Mutating a minibinder against a CoA-binding protein

The target was a CoA-binding protein from Actinomycetota.

Target sequence: MLDLVKDKRIKVAIIGATNNSSKYGYKIYKNLLSKGYSVTPINPKETIIEGIETIPSVLEMSSKPNIIDFVVPPSIALSEAKLLEENGYNNFWFQPGSESDALIKYLENTNLNYVINQCIMVETESVK

Starting binder, 64 residues: GEEEALAEFLSTFGIDEEEEFEEAAEEGEEDIVDYLDYYEDPEILRFVAKNSPRVYNAYLRRRR

Predicted starting complex, target first:
Amino acid sequence: MLDLVKDKRIKVAIIGATNNSSKYGYKIYKNLLSKGYSVTPINPKETIIEGIETIPSVLEMSSKPNIIDFVVPPSIALSEAKLLEENGYNNFWFQPGSESDALIKYLENTNLNYVINQCIMVETESVK
Amino acid sequence: GEEEALAEFLSTFGIDEEEEFEEAAEEGEEDIVDYLDYYEDPEILRFVAKNSPRVYNAYLRRRR
């Protein structure tokens, strides 16, 4: 997974992207965009983030993302992870603050590729 | 559907019976409010309003 972000041609979906500039989801969305990544904001409630239309669910994207970044409270991260795993999605990146003991127990019983305890903004700082 | 959304909500918080919601929500109120705020699903909101006015009021206060 960590090697995958070294290719800027990847598609990143951000579950929890938001217009609220005080939120982690805003910072990650803006940061990855500024680095040249292809980023899709996922939010079931907000419809536009800085002039870009959101998509309510990863399931509604026209093409599969290479990485799904979860920047939501733990209960939402768990709920979304189960839904997406059941629908054949993989390569899940859980930001600090989105993990929980319940999520970790769930992930251990899957064959998912996942990252926990690492910030995608930090891991992409040195990617040219 | 909406029935699937309510079922997933209850499963996420380990709630088997609706009458148990208030007690089950005792330690997880903030996590539940976060979930309600993120999705704002009408069926889930109606369920919470019916089964715990306390949690529903906490959700309303967060929005204001």

All structures were computed, and each mutation's effect was inferred from the predicted interface rather than measured.

Round 1 tested E8Y, with no predicted change in binding. Glu8, in the binder's first helix, had hydrogen-bonded to target Ser79. Tyrosine instead lay against target Leu83 and hydrogen-bonded to Glu86, while binder Thr12 and Asp31 picked up contacts with target Ser79 and Ser75, respectively. These gains apparently only offset what was given up, and the starting sequence remained the working design.

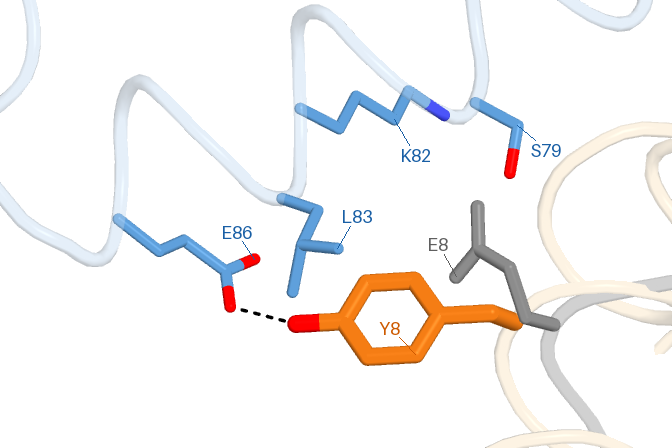
E8Y near target Ser79, Lys82, Leu83 and Glu86, with the old side chain in gray, the new one in orange and target residues in blue. Here and below, any dashes link polar atoms that lie close in one sampled model; a bond that most other predictions lack is treated as absent in the text.

Under Y39R, in round 2, predicted binding was far worse. Tyr39, in the binder's second helix, had rested on target Pro44 and Ile76 and hydrogen-bonded to Glu80. The arginine variant could not be placed reliably on the target. Arginine might seem a natural partner for Glu80, but its flexible, charged side chain probably could not replace the ring's packing.

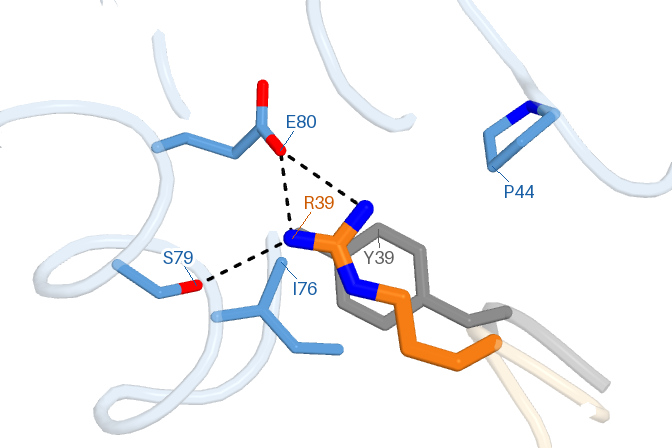
Y39R with target Pro44, Ile76, Ser79 and Glu80.

In round 3, the calculations indicated that F13Y+Y35A+D37W+Y38F strongly disfavored complex formation. All four positions had touched the target: Phe13 at Ser75, Tyr35 at Ser75, Ile76 and Ser79, Asp37 through a salt bridge to Lys45, and Tyr38 at Pro44, Val72 and Ile76. No dependable binding mode emerged. Losing the Tyr35 ring and the Asp37 charge were both plausible causes, but their effects could not be separated from the other changes.

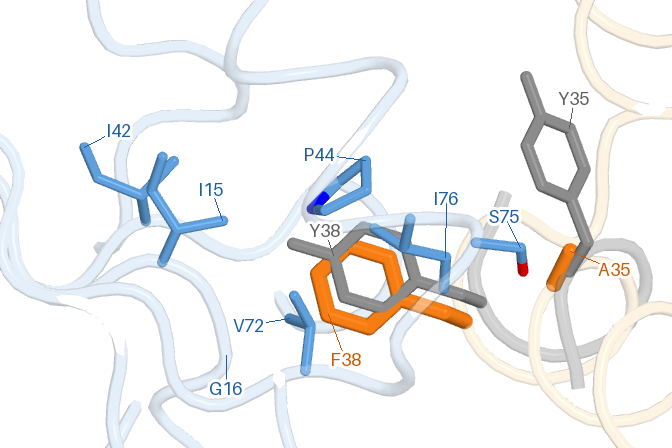
Y38F and Y35A with target Pro44, Val72, Ser75 and Ile76 among the surrounding residues.

With Y38W, in round 4, binding was expected to increase relative to the working design. Tryptophan kept the tyrosine's contacts with target Pro44, Val72 and Ile76 and also reached Ile15, Gly16 and Asn43. The larger ring probably covered this mostly nonpolar patch more fully. Elsewhere, binder Glu8 formed a salt bridge with target Lys82, Asp31 hydrogen-bonded to Ser75, and Tyr39 traded its packing on Ile76 for a hydrogen bond to Ser79. Y38W was carried forward.

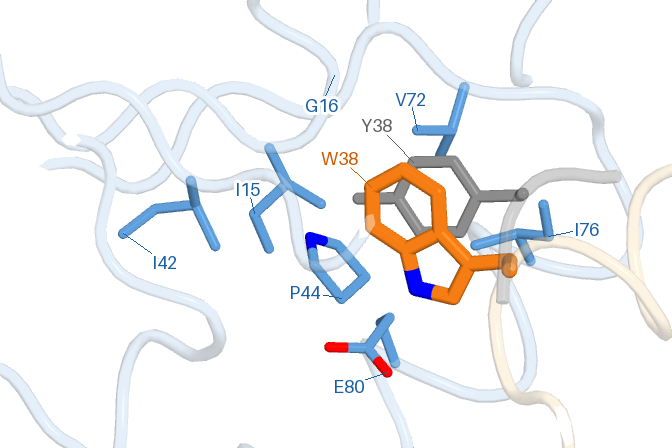
Y38W with target Ile15, Gly16, Ile42, Pro44, Val72, Ile76 and Glu80.

For the binder carrying R63K, in round 5, predicted association was on par with the working design. Arg63, in the binder's fourth helix, sat near the positively charged target Lys45. Lysine kept the same charge there, so any repulsion presumably remained. The mutation was not kept.

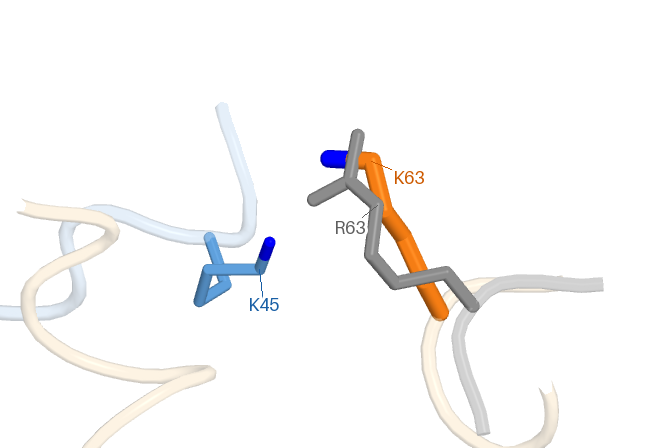
R63K beside target Lys45.

In round 6, T12V+Y35V+W38Y+I44L decreased the binder's predicted affinity. Thr12 had touched target Ser75, Tyr35 had covered Ser75 and Ser79, and Trp38 had occupied the patch around Pro44. The binder's own Ile44, in its third helix, had no stable target contact. The variant's placement was uncertain. Shrinking two aromatic side chains together may have removed too much surface, though no single mutation could be blamed.

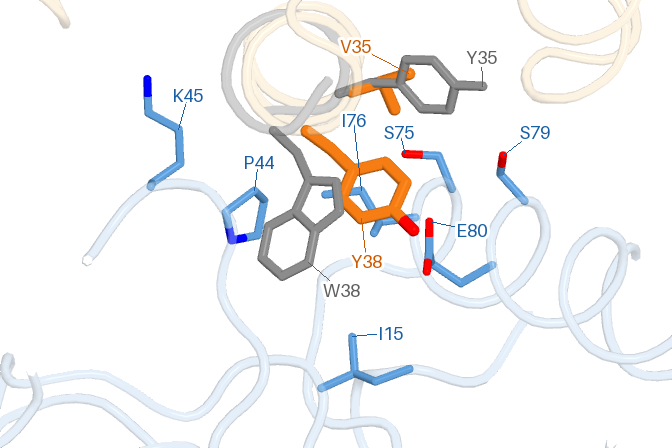
W38Y and Y35V, overlaid on the earlier design's pose, with target Pro44, Ser75, Ile76 and Ser79 among the residues shown.

Round 7 tested T12Y: a far worse binder, by prediction. The small Thr12 had fitted against target Ser75, whereas tyrosine left the complex without a trustworthy arrangement. There was probably too little room for a ring between the binder's first helix and the target helix.

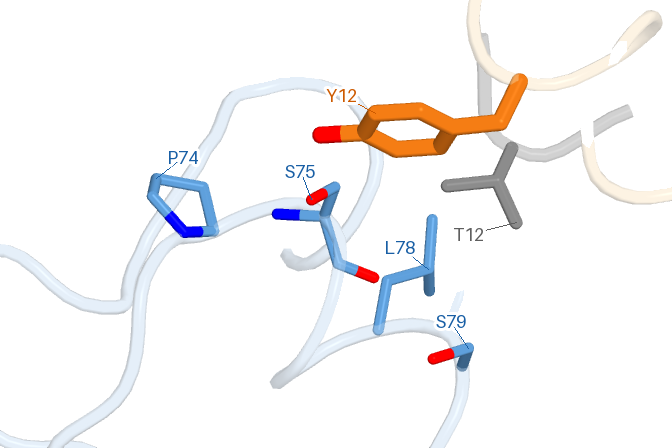
T12Y with target Pro74, Ser75, Leu78 and Ser79.

Under Y39K, in round 8, computed binding was much worse. In the working design, Tyr39 both packed against and hydrogen-bonded to target Ser79 and Glu80. With lysine, no convincing complex was found. A possible salt bridge to Glu80 seemed a poor substitute for a rigid ring tipped with a hydroxyl.

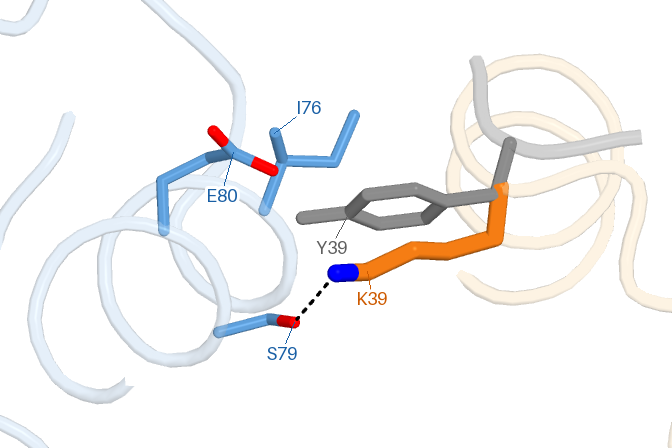
Y39K with target Ile76, Ser79 and Glu80.

In round 9, the calculations indicated that Y39R, now alongside Trp38, strongly disfavored complex formation. Removing the tyrosine that met target Ser79 and Glu80 again left the binder without a reliable position. The larger neighboring ring did not compensate, which suggested that Tyr39 made its own contribution.

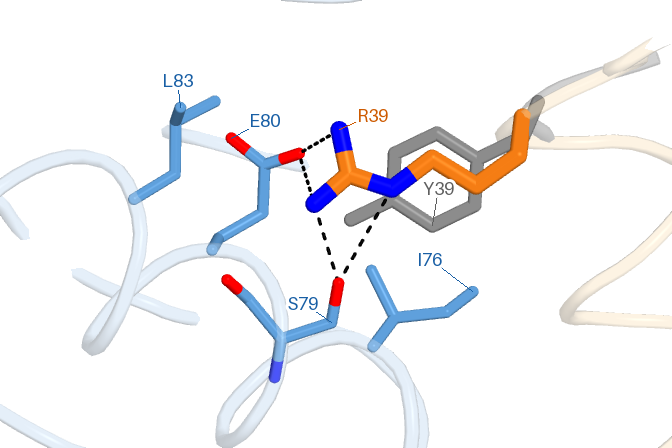
Y39R with target Ile76, Ser79, Glu80 and Leu83.

With E4A, in round 10, binding was expected to stay level with the working design. Neither glutamate nor alanine made a lasting target contact from this early position in the binder's first helix, so the lost charge probably mattered little. Glu4 was retained.

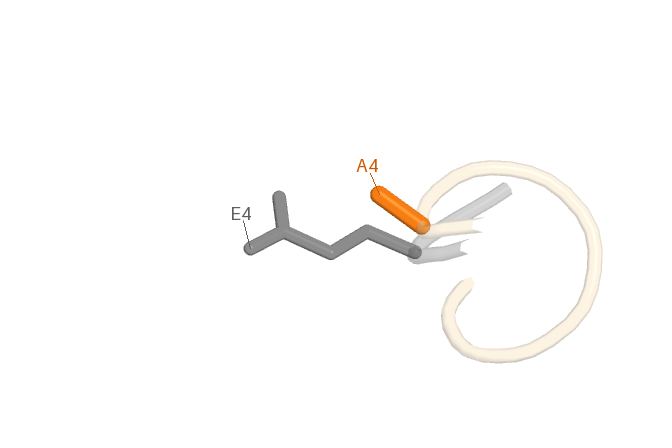
E4A, with no target residue near enough to be drawn.

For the binder carrying E40D, in round 11, modelled association matched that of the working design. Glu40, in the loop after the binder's second helix, had formed a salt bridge with target Lys45, and the shorter aspartate made no consistent contact. That bridge appeared dispensable, perhaps because binder Asp37 also paired with Lys45. Glu40 stayed.

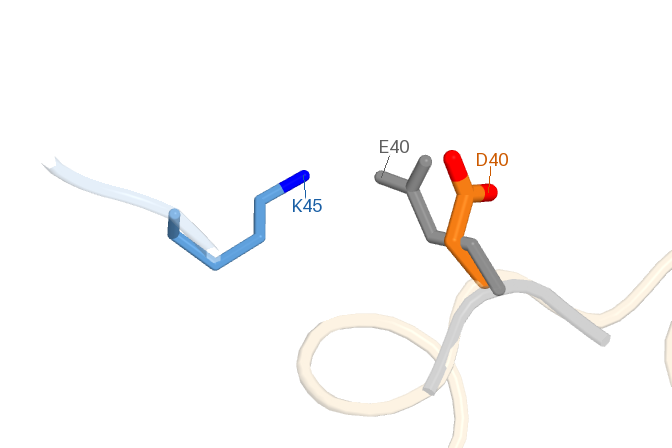
E40D beside target Lys45.

In round 12, E8L greatly increased the binder's predicted affinity. Glu8 had been salt-bridged to target Lys82, and leucine instead packed against that lysine and Ser79. Binder Ser11 gained hydrogen bonds to Lys82 and Thr12 reached target Leu78, although Tyr35 lost its hydrogen bond to Ser79. Lysine has a long hydrocarbon stem, and covering it may have been worth more than an exposed charge pair. Since tyrosine had been neutral here, albeit before Trp38 was added, leucine's compact shape probably mattered too. E8L joined Y38W in the working design.

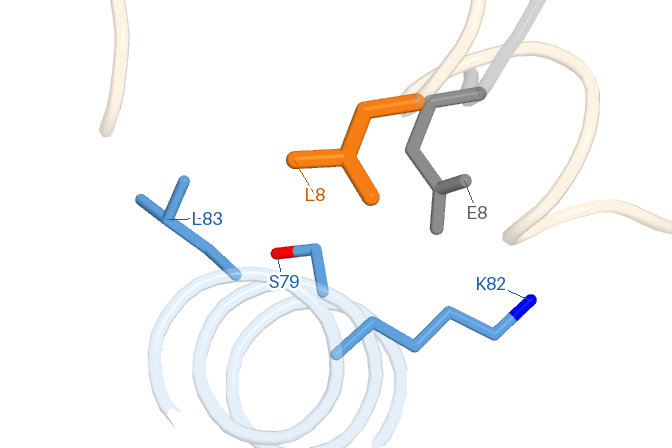
E8L with target Ser79, Lys82 and Leu83.

Round 13 tested F13N, which gave a far worse predicted binder. Phe13, in the binder's first helix, had leaned on target Ser75, while asparagine made no persistent contact with the target. The penalty was large for so small a footprint, so the ring may also have helped hold the binder's own helices in position.

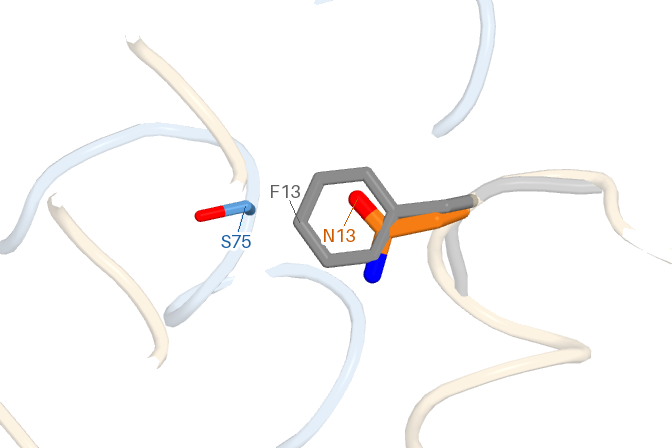
F13N beside target Ser75.

Under Y35F, in round 14, predicted binding was worse. Phenylalanine packed against target Ser75 and Ser79 just as tyrosine had, so the contacts did not explain the decline. The hydroxyl had hydrogen-bonded to Ser79 in earlier designs, though not in the working one, and may still have suited this polar surface.

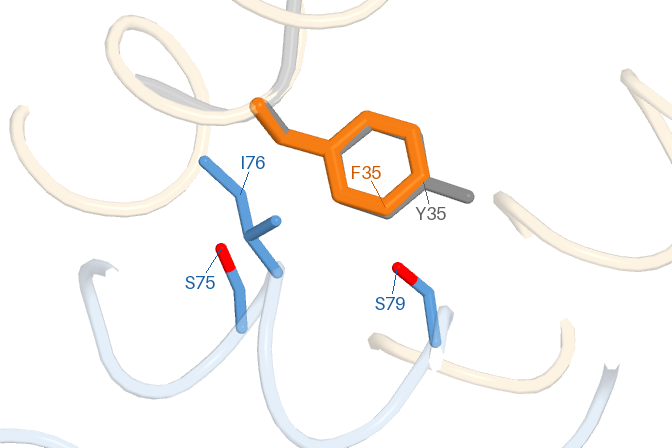
Y35F with target Ser75, Ile76 and Ser79.

In round 15, the calculations indicated that S11T+D34E+D37P+Y39K weighed heavily against complex formation. Ser11 had hydrogen-bonded to target Lys82, Asp34 had touched Pro73, Asp37 had held Lys45, and Tyr39 had bonded to Ser79 and Glu80. The variant had no well-defined place on the target. Y39K had been very damaging alone and might have sufficed, while proline at 37 removed a charge and could have distorted the binder's second helix.

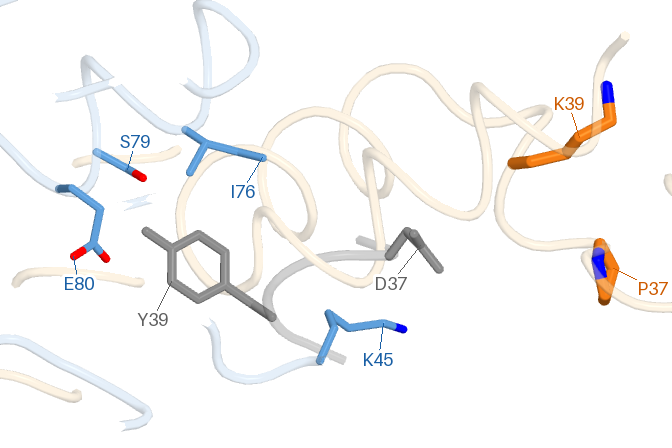
D37P and Y39K, overlaid on the earlier design's pose, with target Lys45, Ile76, Ser79 and Glu80.

With F13V+D31N+D34N+Y35K, in round 16, binding was expected to fall far below that of the working design. Binder Phe13, Asp31 and Tyr35 had all converged on target Ser75, Asp31 through hydrogen bonds, with Asp34 nearby on Pro73. No credible complex was obtained. The set removed two rings and two negative charges around the start of the target helix, probably dismantling that part of the interface, although the individual costs were unknown.

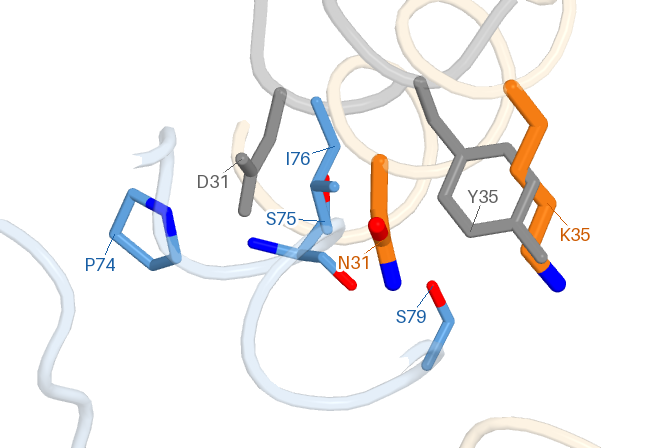
Y35K and D31N, overlaid on the earlier design's pose, with target Pro74, Ser75, Ile76 and Ser79.

For the binder carrying D34E, in round 17, predicted association was comparable to the working design's. Glutamate rested on target Pro73 as aspartate had, suggesting that this second-helix position could take either length. Binder Tyr35 regained its hydrogen bond to target Ser79, while Leu8 lost contact with Ser79 and Trp38 with Gly16. Asp34 was kept.

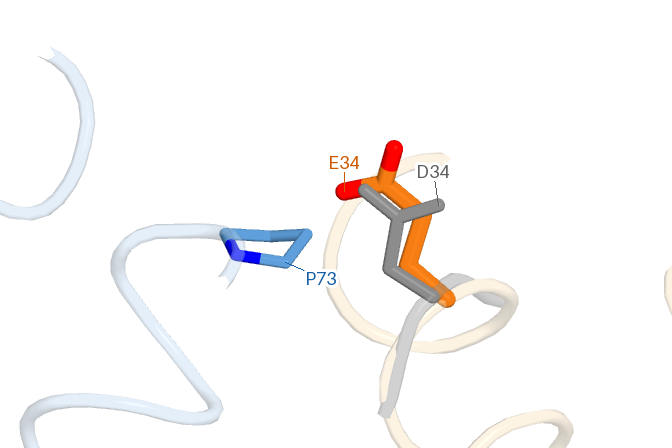
D34E beside target Pro73.

In round 18, F13L+D16K+E27G+Y35V sharply decreased the binder's predicted affinity. Binder Asp16, in a loop, and Glu27, in the second helix, had no regular target contacts, whereas Phe13 and Tyr35 both met target Ser75. The variant's docking was unreliable. Loss of the two rings fitted the earlier single mutations at those positions, but glycine could also have weakened the helix.

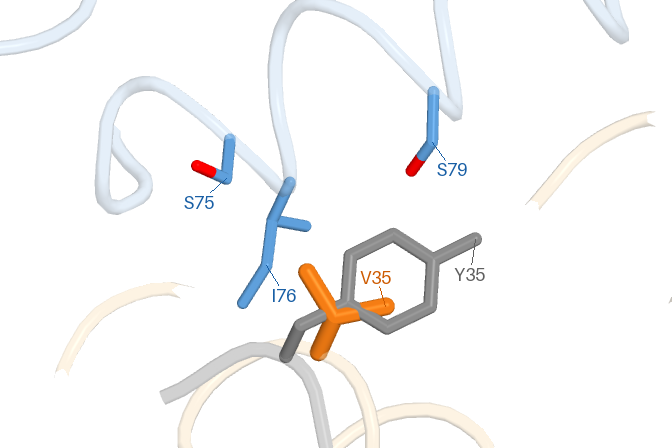
Y35V with target Ser75, Ile76 and Ser79.

Round 19 tested T12V+E20A+G28K+W38Y: a better binder, as computed. Valine, close to threonine in size but nonpolar, kept the contacts with target Ser75, Leu78 and Ser79. Ala20 and Lys28, in the binder's second helix, stayed clear of the target like their predecessors. Tyr38 retained target Pro44, Val72 and Ile76 but gave up Ile15, Gly16 and Asn43. Binder Tyr35 recovered its hydrogen bond to Ser79 and Tyr39 its packing on Ile76, while Leu8 lost Ser79 and Ser11 lost its bonds to Lys82.

Valine may have suited Leu78 better, and replacing Gly28 may have stiffened the helix, but no mutation was isolated. T12V and W38Y had also appeared in round 6, which cast suspicion on Y35V or I44L there, though the backgrounds differed. All four mutations were carried forward.

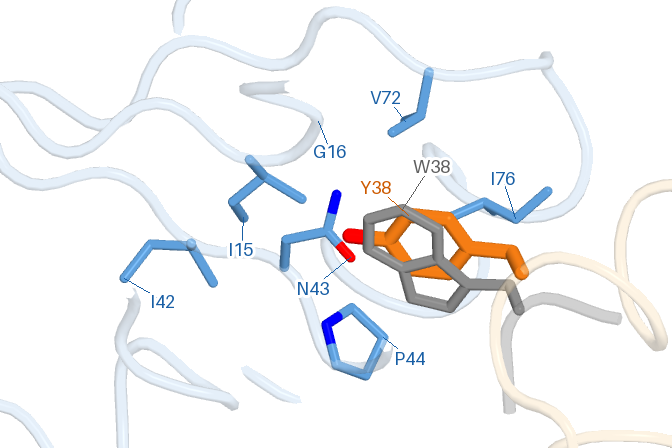
W38Y with target Ile15, Gly16, Ile42, Asn43, Pro44, Val72 and Ile76.

This was the best design overall, with a confidently modelled interface and far better predicted binding than the start. It differed from the start by E8L+T12V+E20A+G28K, position 38 having returned to tyrosine.

Final sequence: GEEEALALFLSVFGIDEEEAFEEAAEEKEEDIVDYLDYYEDPEILRFVAKNSPRVYNAYLRRRR

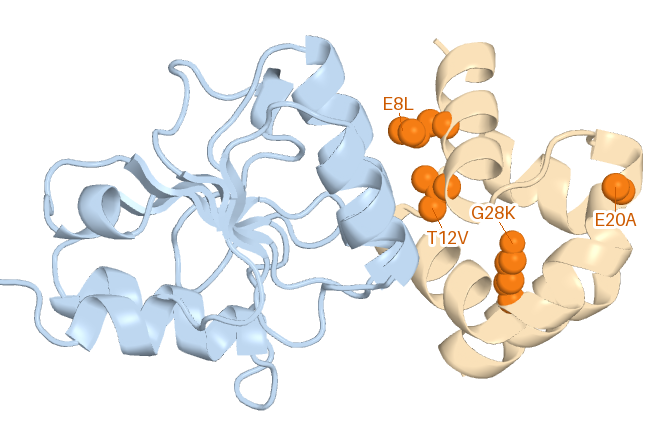
The whole final complex, with the target in pale blue, the binder in pale orange and side chains that differ from the start as orange spheres.

For this target, the predictions favored a binder that laid two helices against the target helix bearing Ser75 to Lys82 and the neighboring loops. On the binder's first helix, they favored leucine at 8 against target Lys82, a small valine or threonine at 12 near Ser75 and Leu78, and phenylalanine at 13. On the second, they favored tyrosine at 35 over target Ser75 and Ser79, an aromatic ring at 38 on Pro44, Val72 and Ile76, and tyrosine at 39 by Glu80. Tryptophan beat tyrosine at 38 in the only direct comparison and was not tested in the final background. Binder Asp31 and Asp37 supplied polar contacts to target Ser75 and Lys45, though neither was mutated alone, while positions 4, 34, 40 and 63 tolerated the changes tried. The predictions argued against a bulky ring at 12, a small polar residue at 13, loss of the hydroxyl at 35 and a positive charge in place of Tyr39.